The target is the endoribonuclease YbeY from the PVC group.

Target sequence: MKITFHHRQKDLKIASVRLRRYLLAFLLQKQVCCNEVIVHFVSKKKIGQLHKELFNDPTPTDCISIPLDSPQDTSPFSVLGEIFVCPKVACEYAAAHDGDPHRETLLYVIHGLLHLLGFDDIAAKDRKRMRSEEKKALALISHLQSDSS

Starting binder: GSEIMEFLAKSIEDRYRRKYPDREVRLYIDPRDGAYVVVLDDGRIARISRDPESEQLVIIEEDGKEIKIYR

In silico complex, binder last:
């Protein structure tokens, strides 16, 4: 699996080498067959423009996910989808909640990947499942962080 | 406006060209409604258009399957 990062913001420095390792472990655990996934880190202005174009709502949002190929697509080339994440929103949330913006940004990426895998969060039942999957992913990554330190 | 539509169309075009290297892939804009259309020479198609009532972008692939975009 190839993970492509597009860095289009300066609000938070992204540790791309470590992040790629974490996301590869997550996608392997989920048995994703696709060859590629694309993650864009964008400014608050850009995510608002995307939100307006896609949902007719210009307010900033934490992430936007566009699924493309099925997670089970075994063709020689397949793209799971594209995710747009706004680290500035993560920074603002972390500041308001005395949290870590890097952890919040990681959560947004995981949340976006779960959407590409077909998890939803509109109905209460689906939100519970999404939160459970997020928790499992963060536990896996926490284990990887301990082993690499 | 249509910067996002063009981005999505080119993303789908690139994906099709890489996934089906033996096929001819064409990208054009339908002059009647401004939709971006990506089509393979075997008739497979993706259409990116704006819903006239909701003004939201809609991506429809073969057999009428709509791609669900998440926020």
């Amino acid at each position: 699996m190839k993970i492509t990062f597009h860095h289009r913001q300066k609000d938070l420095k992204i540790a791309s080498v470590r992040l790629r390792r974490y996301l590869l472990a997550f996608l392997l655990q989920k048995q994703v067959c696709c060859n590629e996934v694309i993650v864009h880190f964008v400014s608050k202005k850009k995510i608002g423009q995307l939100h307006k174009e896609l949902f007719n709502d210009p307010t900033p949002t934490d992430c936007i996910s566009i699924p493309l190929d099925s997670p089970q697509d075994t063709s020689p080339f397949s793209v799971l989808g594209e995710i747009f994440v706004c680290p500035k929103v993560a920074c603002e949330y972390a500041a308001a909640h005395d949290g870590d913006p890097h952890r919040e940004t990681l959560l947004y990426v995981i949340h976006g990947l779960l959407h590409l895998l077909g998890f939803d969060d509109i109905a209460a039942k689906d939100r519970k499942r999404m939160r459970s999957e997020e928790k499992k992913a963060l536990a896996l990554i926490s284990h990887l962080q301990s082993d690499s330190s | 406006g249509s910067e996002i539509m063009e981005f999505l169309a080119k993303s789908i075009e690139d994906r099709y060209r890489r996934k089906y290297p033996d096929r001819e892939v064409r990208l054009y804009i339908d002059p009647r409604d401004g939709a971006y259309v990506v089509v393979l020479d075997d008739g497979r198609i993706a259409r990116i258009s704006r819903d006239p009532e909701s003004e939201q972008l809609v991506i429809i692939e073969e057999d009428g399957k709509e791609i669900k975009i998440y926020r």

All the structures and binding effects described here are computed predictions, not measurements.

The first design makes the mutation Leu8Glu in the binder's helix, and predicted affinity falls sharply. Leu8 only brushes the target's Ile66, yet with glutamate in its place the binder has no reliably modelled pose. A likely reason is that a negative charge is costly to bury beside a hydrophobic side chain. The starting binder remains the reference, the best design so far, on which each new one is built and against which it is judged.

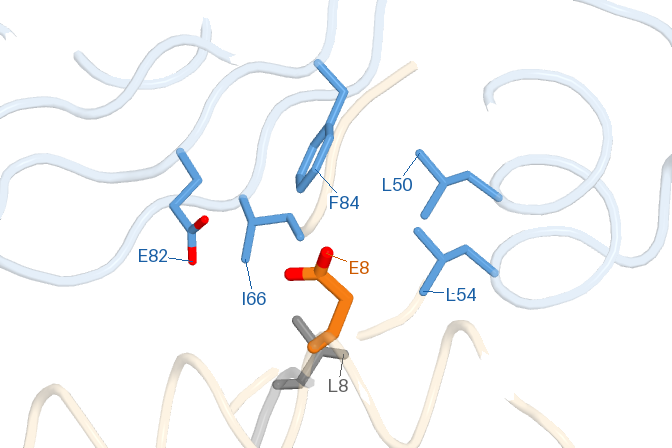
Leu8Glu, with the old side chain in gray, the new one in orange, and the target's Leu50, Leu54, Ile66, Glu82 and Phe84 in blue. Only one of the repeated predictions is pictured each time, with dashes for its possible hydrogen bonds; a bond that most other predictions lack is treated as absent in the text.

Next, Lys68Tyr and Ile69Met go into the binder's C-terminal loop, and predicted affinity drops steeply. Lys68 forms a salt bridge with the target's Asp120, whereas tyrosine merely grazes the target's Pro67. Methionine keeps the isoleucine's target partners, Leu54, Phe55 and Ile66. The broken salt bridge is the visible loss, but this pair alone cannot tell us how the cost is shared.

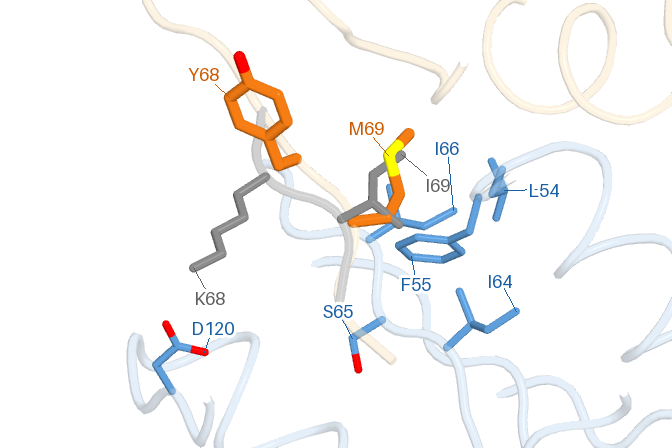
Lys68Tyr and Ile69Met beside target residues including Leu54, Phe55, Ile66 and Asp120.

With Arg18Ala, in the helix, predicted affinity falls. Arg18 rests against the target's Phe77 and pairs with its Glu36, while also lying near its positively charged Lys2. Alanine keeps the contact with the ring and removes both charge interactions. The attraction appears to be worth more than the repulsion costs.

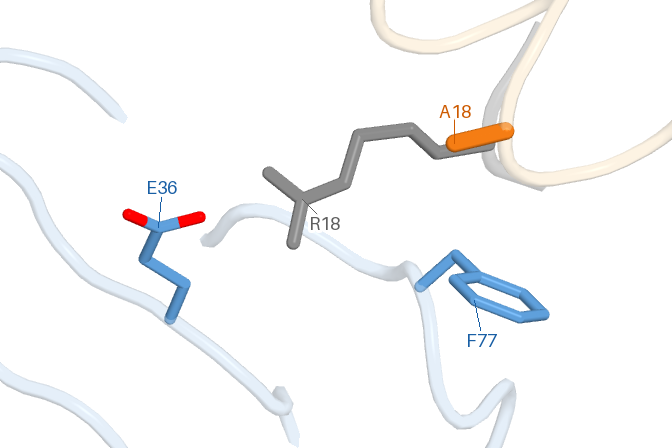
Arg18Ala with the target's Glu36 and Phe77.

Lys68Tyr on its own lowers predicted affinity. The salt bridge to the target's Asp120 again disappears, leaving only glancing contact with its Ser65 and Pro67. Farther away, binder Arg50 loses its bridge to target Glu53, and new contacts from binder Ile4 and Glu55 do not compensate. The fall is smaller than with the earlier pair, which suggests that Ile69Met adds a cost despite keeping the same neighbours.

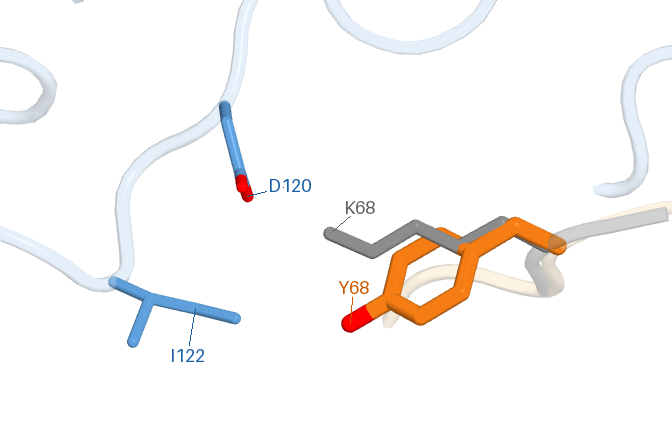
Lys68Tyr near the target's Asp120 and Ile122.

Combining Arg18His in the helix with Gln56Leu in a loop makes predicted affinity fall. Like alanine, histidine stays against the target's Phe77 but offers no salt bridge to its Glu36. Gln56 lies against the target's Leu54 and Phe55, and the leucine shifts to Phe55 and Asn56. The result fits a role for the arginine's charge, although either mutation could contribute.

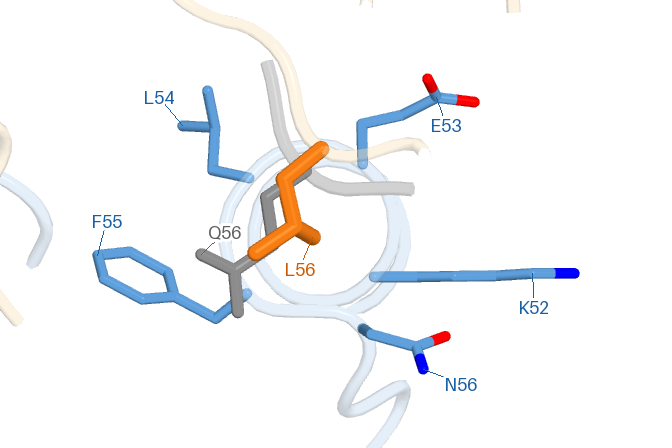
Gln56Leu alongside the target's Leu54, Phe55 and Asn56.

Arg15Glu in the helix is tried with Tyr70His in the terminal loop. Predicted affinity plunges, and no dependable pose emerges. In the reference, Arg15 touches the target's Leu68 and Val79 and pairs with its Asp69, a charge that glutamate would be expected to repel. Tyr70 sits against the target's Pro67 and His115 while its backbone hydrogen-bonds to that of target Ser65. With both regions disturbed, neither can be singled out.

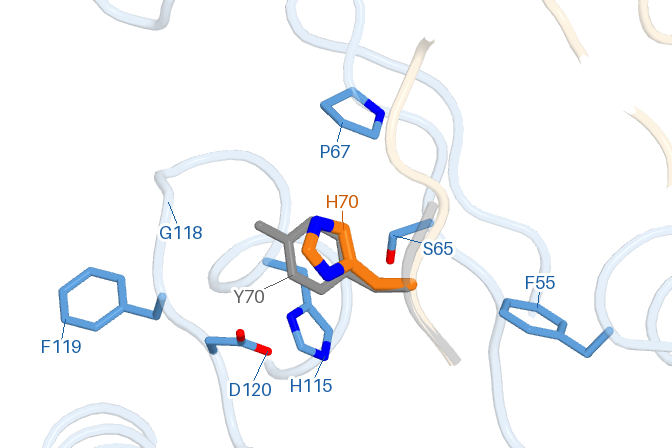
Tyr70His among target residues including Ser65, Pro67, His115 and Asp120.

The next design carries Leu57Ala in a loop and Lys65Arg in the fifth strand, and predicted affinity rises. Alanine keeps the leucine's contact with the target's Leu54 and adds a hydrogen bond between their backbones. Lys65 has no stable partner on the target, but arginine hydrogen-bonds to the backbone of target Leu68, a task that suits its broad, donor-rich tip. Binder Tyr70 also gains contact with target Asp120. Either mutation could be responsible, and both are carried forward in the new reference.

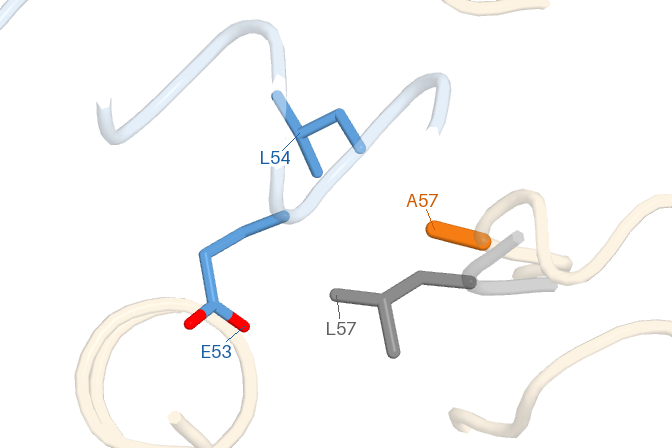
Leu57Ala next to the target's Glu53 and Leu54.

Predicted affinity falls a long way when Ile69His and Tyr70Lys enter the terminal loop. Histidine still meets the target's Leu54 and Phe55 but loses its Ile66. Lysine preserves the backbone bond to target Ser65 and makes a salt bridge with target Asp120, while giving up target Pro67. The backbone bond from binder Ala57 also goes. A new charge pair seems a poor exchange for the nonpolar contacts of this loop.

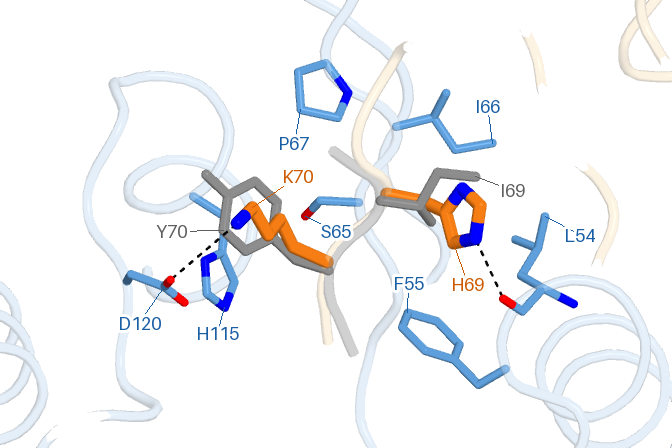
Ile69His and Tyr70Lys with target residues including Leu54, Phe55, Ile66, Pro67 and Asp120.

Ile67Trp, in the fifth strand, sends predicted affinity sharply down. The isoleucine lies against the target's Pro67, and tryptophan extends that contact to its Leu68 and Asp69. Meanwhile, binder Tyr70 loses touch with target Asp120. The bulky ring may unsettle the neighbouring loop, though the contacts do not clearly explain so large a fall.

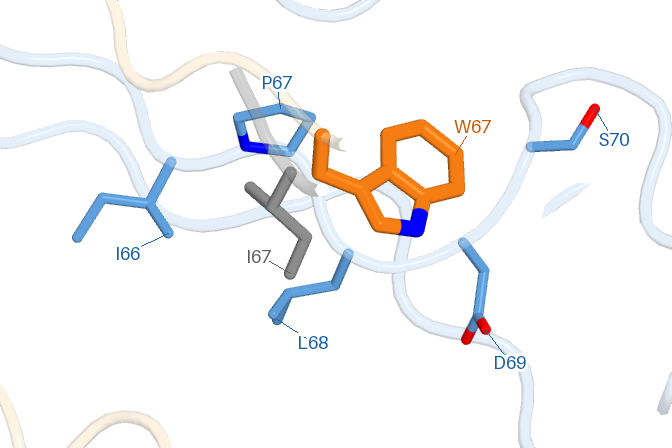
Ile67Trp beside the target's Pro67, Leu68 and Asp69.

Pairing Glu3Thr in the helix with Glu61Lys in the fourth strand brings a large fall in predicted affinity. Binder position 3 only skims the target before and after. At position 61, an unfavourable approach to the target's Asp69 becomes a salt bridge. However, binder Lys19 loses its own bridge to that aspartate, binder Arg18 parts from target Glu36, and binder Arg65 loses its backbone partner. The new lysine may be displacing existing interactions, although its effect is not isolated.

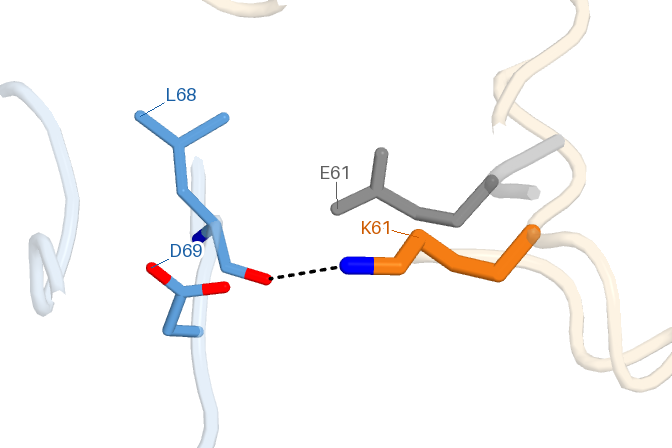
Glu61Lys with the target's Leu68 and Asp69.

Arg65Lys restores the original residue in the fifth strand, and predicted affinity falls heavily. The hydrogen bond to the backbone of target Leu68 vanishes, and lysine finds no lasting replacement. Because binder Ala57 stays in place, this design isolates the value of the arginine. Both side chains are positive, so the difference probably lies in reach and hydrogen-bond geometry.

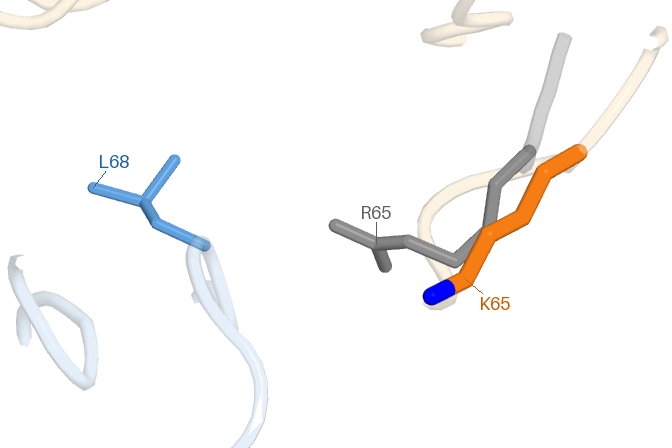
Arg65Lys near the target's Leu68.

With Arg15Tyr in the helix and Arg71Tyr at the C-terminus, predicted affinity declines. Tyr15 retains the target's Leu68, Asp69 and Val79 as neighbours, replacing the salt bridge to Asp69 with a hydrogen bond. Tyr71 stays against the target's His51 and Phe55, but loses the hydrogen bond to His51 and a salt bridge to target Asp57. The weakened polar interactions are a plausible cause, at either site or both.

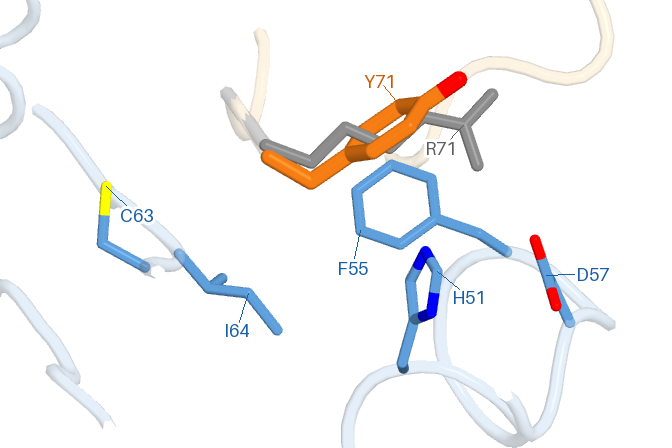
Arg71Tyr among target residues including His51, Phe55 and Asp57.

Glu61Ser and Ile67Pro, in the fourth and fifth strands, cut predicted affinity severely. Serine removes the negative charge near the target's Asp69 and makes no persistent contact. Proline still touches the target's Pro67, but it lacks a backbone NH and often distorts strands. That might explain why nearby binder Arg65 loses its bond to target Leu68, although the same bond also disappears in the earlier design that replaces Glu61.

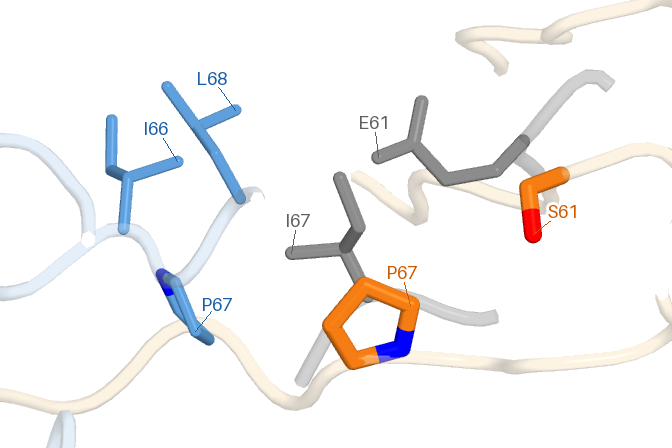
Glu61Ser and Ile67Pro with the target's Ile66, Pro67 and Leu68.

In the third strand, Arg50Asn produces a steep fall in predicted affinity. Arg50 lies along the target's Glu53, forming a salt bridge with its side chain and a hydrogen bond to its backbone. Asparagine is neutral and much shorter, and it scarcely reaches that glutamate or the adjacent Leu54. Binder Glu3 also ends up close to the same target acid. Length and positive charge both seem useful here.

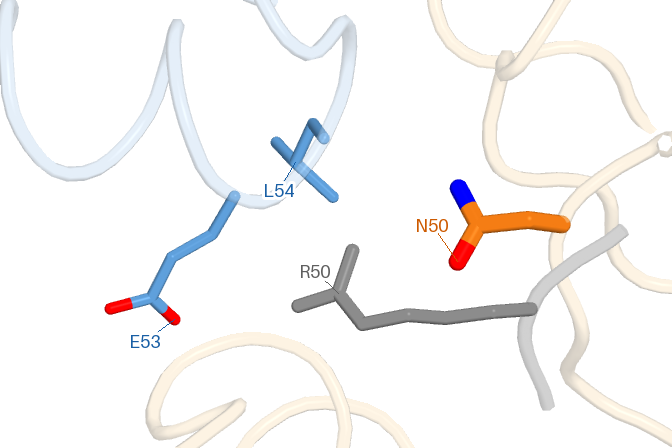
Arg50Asn facing the target's Glu53 and Leu54.

Predicted affinity rises with Glu62Leu in the fourth strand. The glutamate has no consistent target contact, whereas leucine settles against the target's Leu68, and this hydrophobic pairing is the likeliest source of the gain. Elsewhere, binder Glu3 gains a salt bridge to target Lys46, while binder Arg18 and Lys19 lose theirs to target Glu36 and Asp69. Binder Arg15 also loses contact with target Leu68. This design becomes the reference.

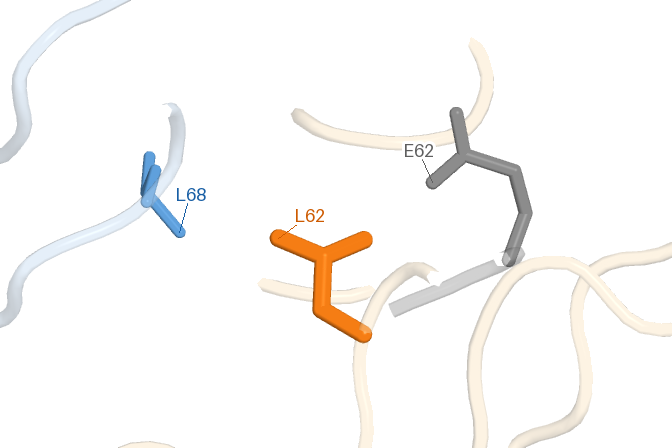
Glu62Leu beside the target's Leu68, with the old binder superimposed on the new pose.

Val58Ala, in the same strand, lowers predicted affinity. Both side chains touch the target's Leu54, and alanine adds a backbone hydrogen bond to it. Binder Arg50 and Ala57 gain contacts too, so the contacts alone do not explain the fall. Valine's branched side chain may fill the space better or help hold the strand in shape.

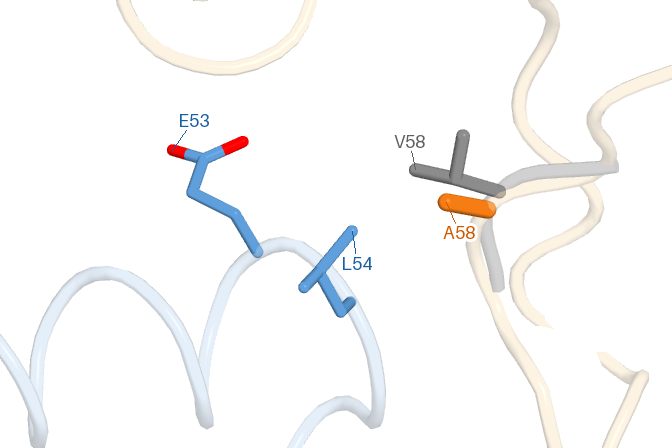
Val58Ala near the target's Glu53 and Leu54.

Back in the helix, Arg15Met raises predicted affinity. In the current reference, Arg15 touches only the target's Val79 and no longer pairs with its Asp69. Methionine reaches both Val79 and Leu68 on the target, and the salt bridges from binder Arg18 to target Glu36 and binder Lys19 to target Asp69 return. A flexible, nonpolar side chain appears to suit this patch, at least with binder Leu62 present. Met15 joins the reference.

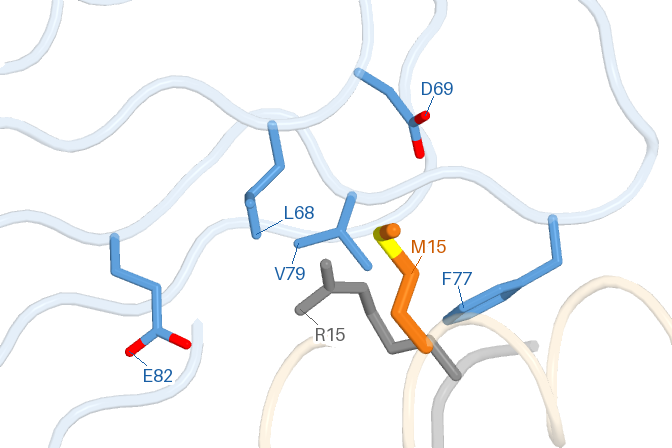
Arg15Met among target residues including Leu68, Asp69, Phe77 and Val79.

When Met15Asn is combined with Tyr70Gln, predicted affinity drops sharply. The short, polar asparagine loses the target's Leu68 and makes only faint contact with its Asp69, Phe77 and Val79. Glutamine keeps the backbone bond to target Ser65 and the contact with target His115, but not those with target Pro67 and Asp120. Both sites lose close packing, so both may contribute.

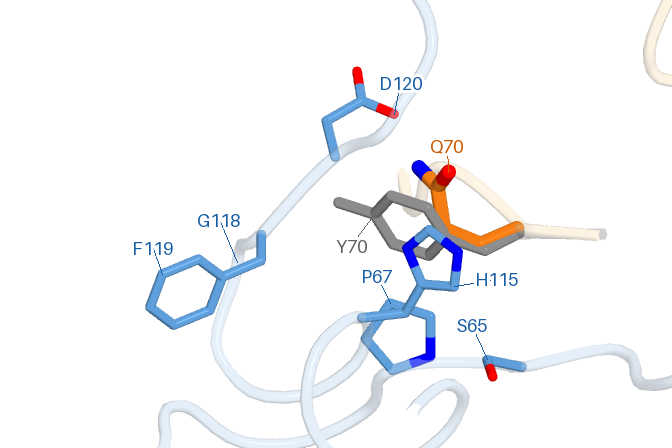
Tyr70Gln with target residues including Ser65, Pro67, His115 and Asp120.

Glu53Asp, in a binder loop, leaves predicted affinity essentially unchanged. Neither acid makes a sustained contact with the target, so shortening the side chain while keeping its charge presumably matters little. The reference keeps its glutamate.

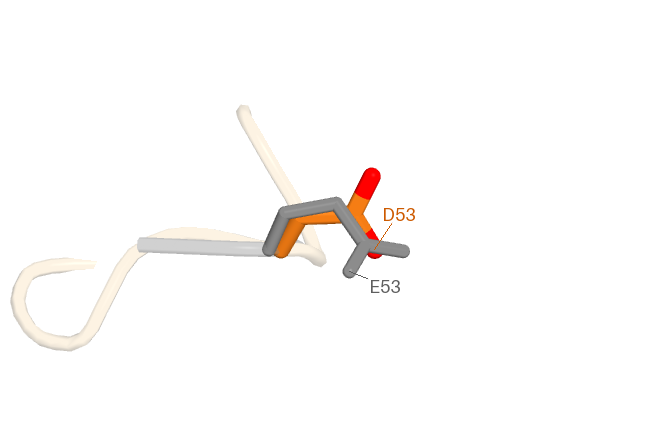
Glu53Asp in the binder, with no target residue near enough to show.

The best design overall carries Arg15Met, Leu57Ala, Glu62Leu and Lys65Arg. Its predicted affinity is far above that of the starting binder, and its interface is modelled with confidence.

Final binder: GSEIMEFLAKSIEDMYRRKYPDREVRLYIDPRDGAYVVVLDDGRIARISRDPESEQAVIIELDGREIKIYR

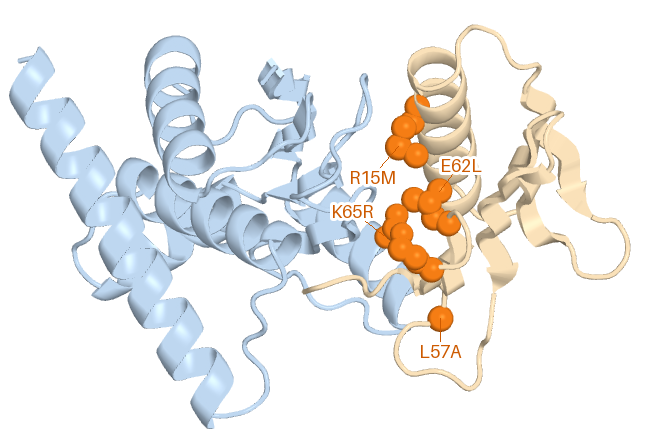
The whole final complex, with the target in pale blue, the binder in pale orange, and the side chains that differ from the start as orange spheres.

Against YbeY, the predictions favor a binder that engages the target's Leu68 through both side chain and backbone. Nonpolar residues at binder positions 15 and 62, here methionine and leucine, cover the side chain. Arginine at position 65 hydrogen-bonds to the backbone, and lysine is no substitute. Around the target's Glu53 and Leu54, the preference is for a long, positive arginine at binder position 50 and valine over alanine at 58. Binder Ala57 adds a backbone bond there, though its separate benefit is untested.

At the binder's C-terminal end, the predictions favor isoleucines at 67 and 69, the first against the target's Pro67 and the second against its Leu54, Phe55 and Ile66. Tyrosine at 70 spans the target's Pro67 and His115, although its replacements are only tested alongside other mutations. Binder Lys68 and Arg71 supply positive charges for the target's Asp120 and Asp57. In the helix, the preferred pattern keeps position 8 nonpolar and an arginine at 18 for the target's Glu36.

The changes to avoid, by these predictions, are putting charge into hydrophobic contacts, shortening the arginines at binder positions 18, 50 and 65, and adding bulk at 67. Proline in that strand is also suspect. An extra salt bridge or hydrogen bond does not by itself raise predicted affinity, and has to be weighed against the packing and pairings it may displace.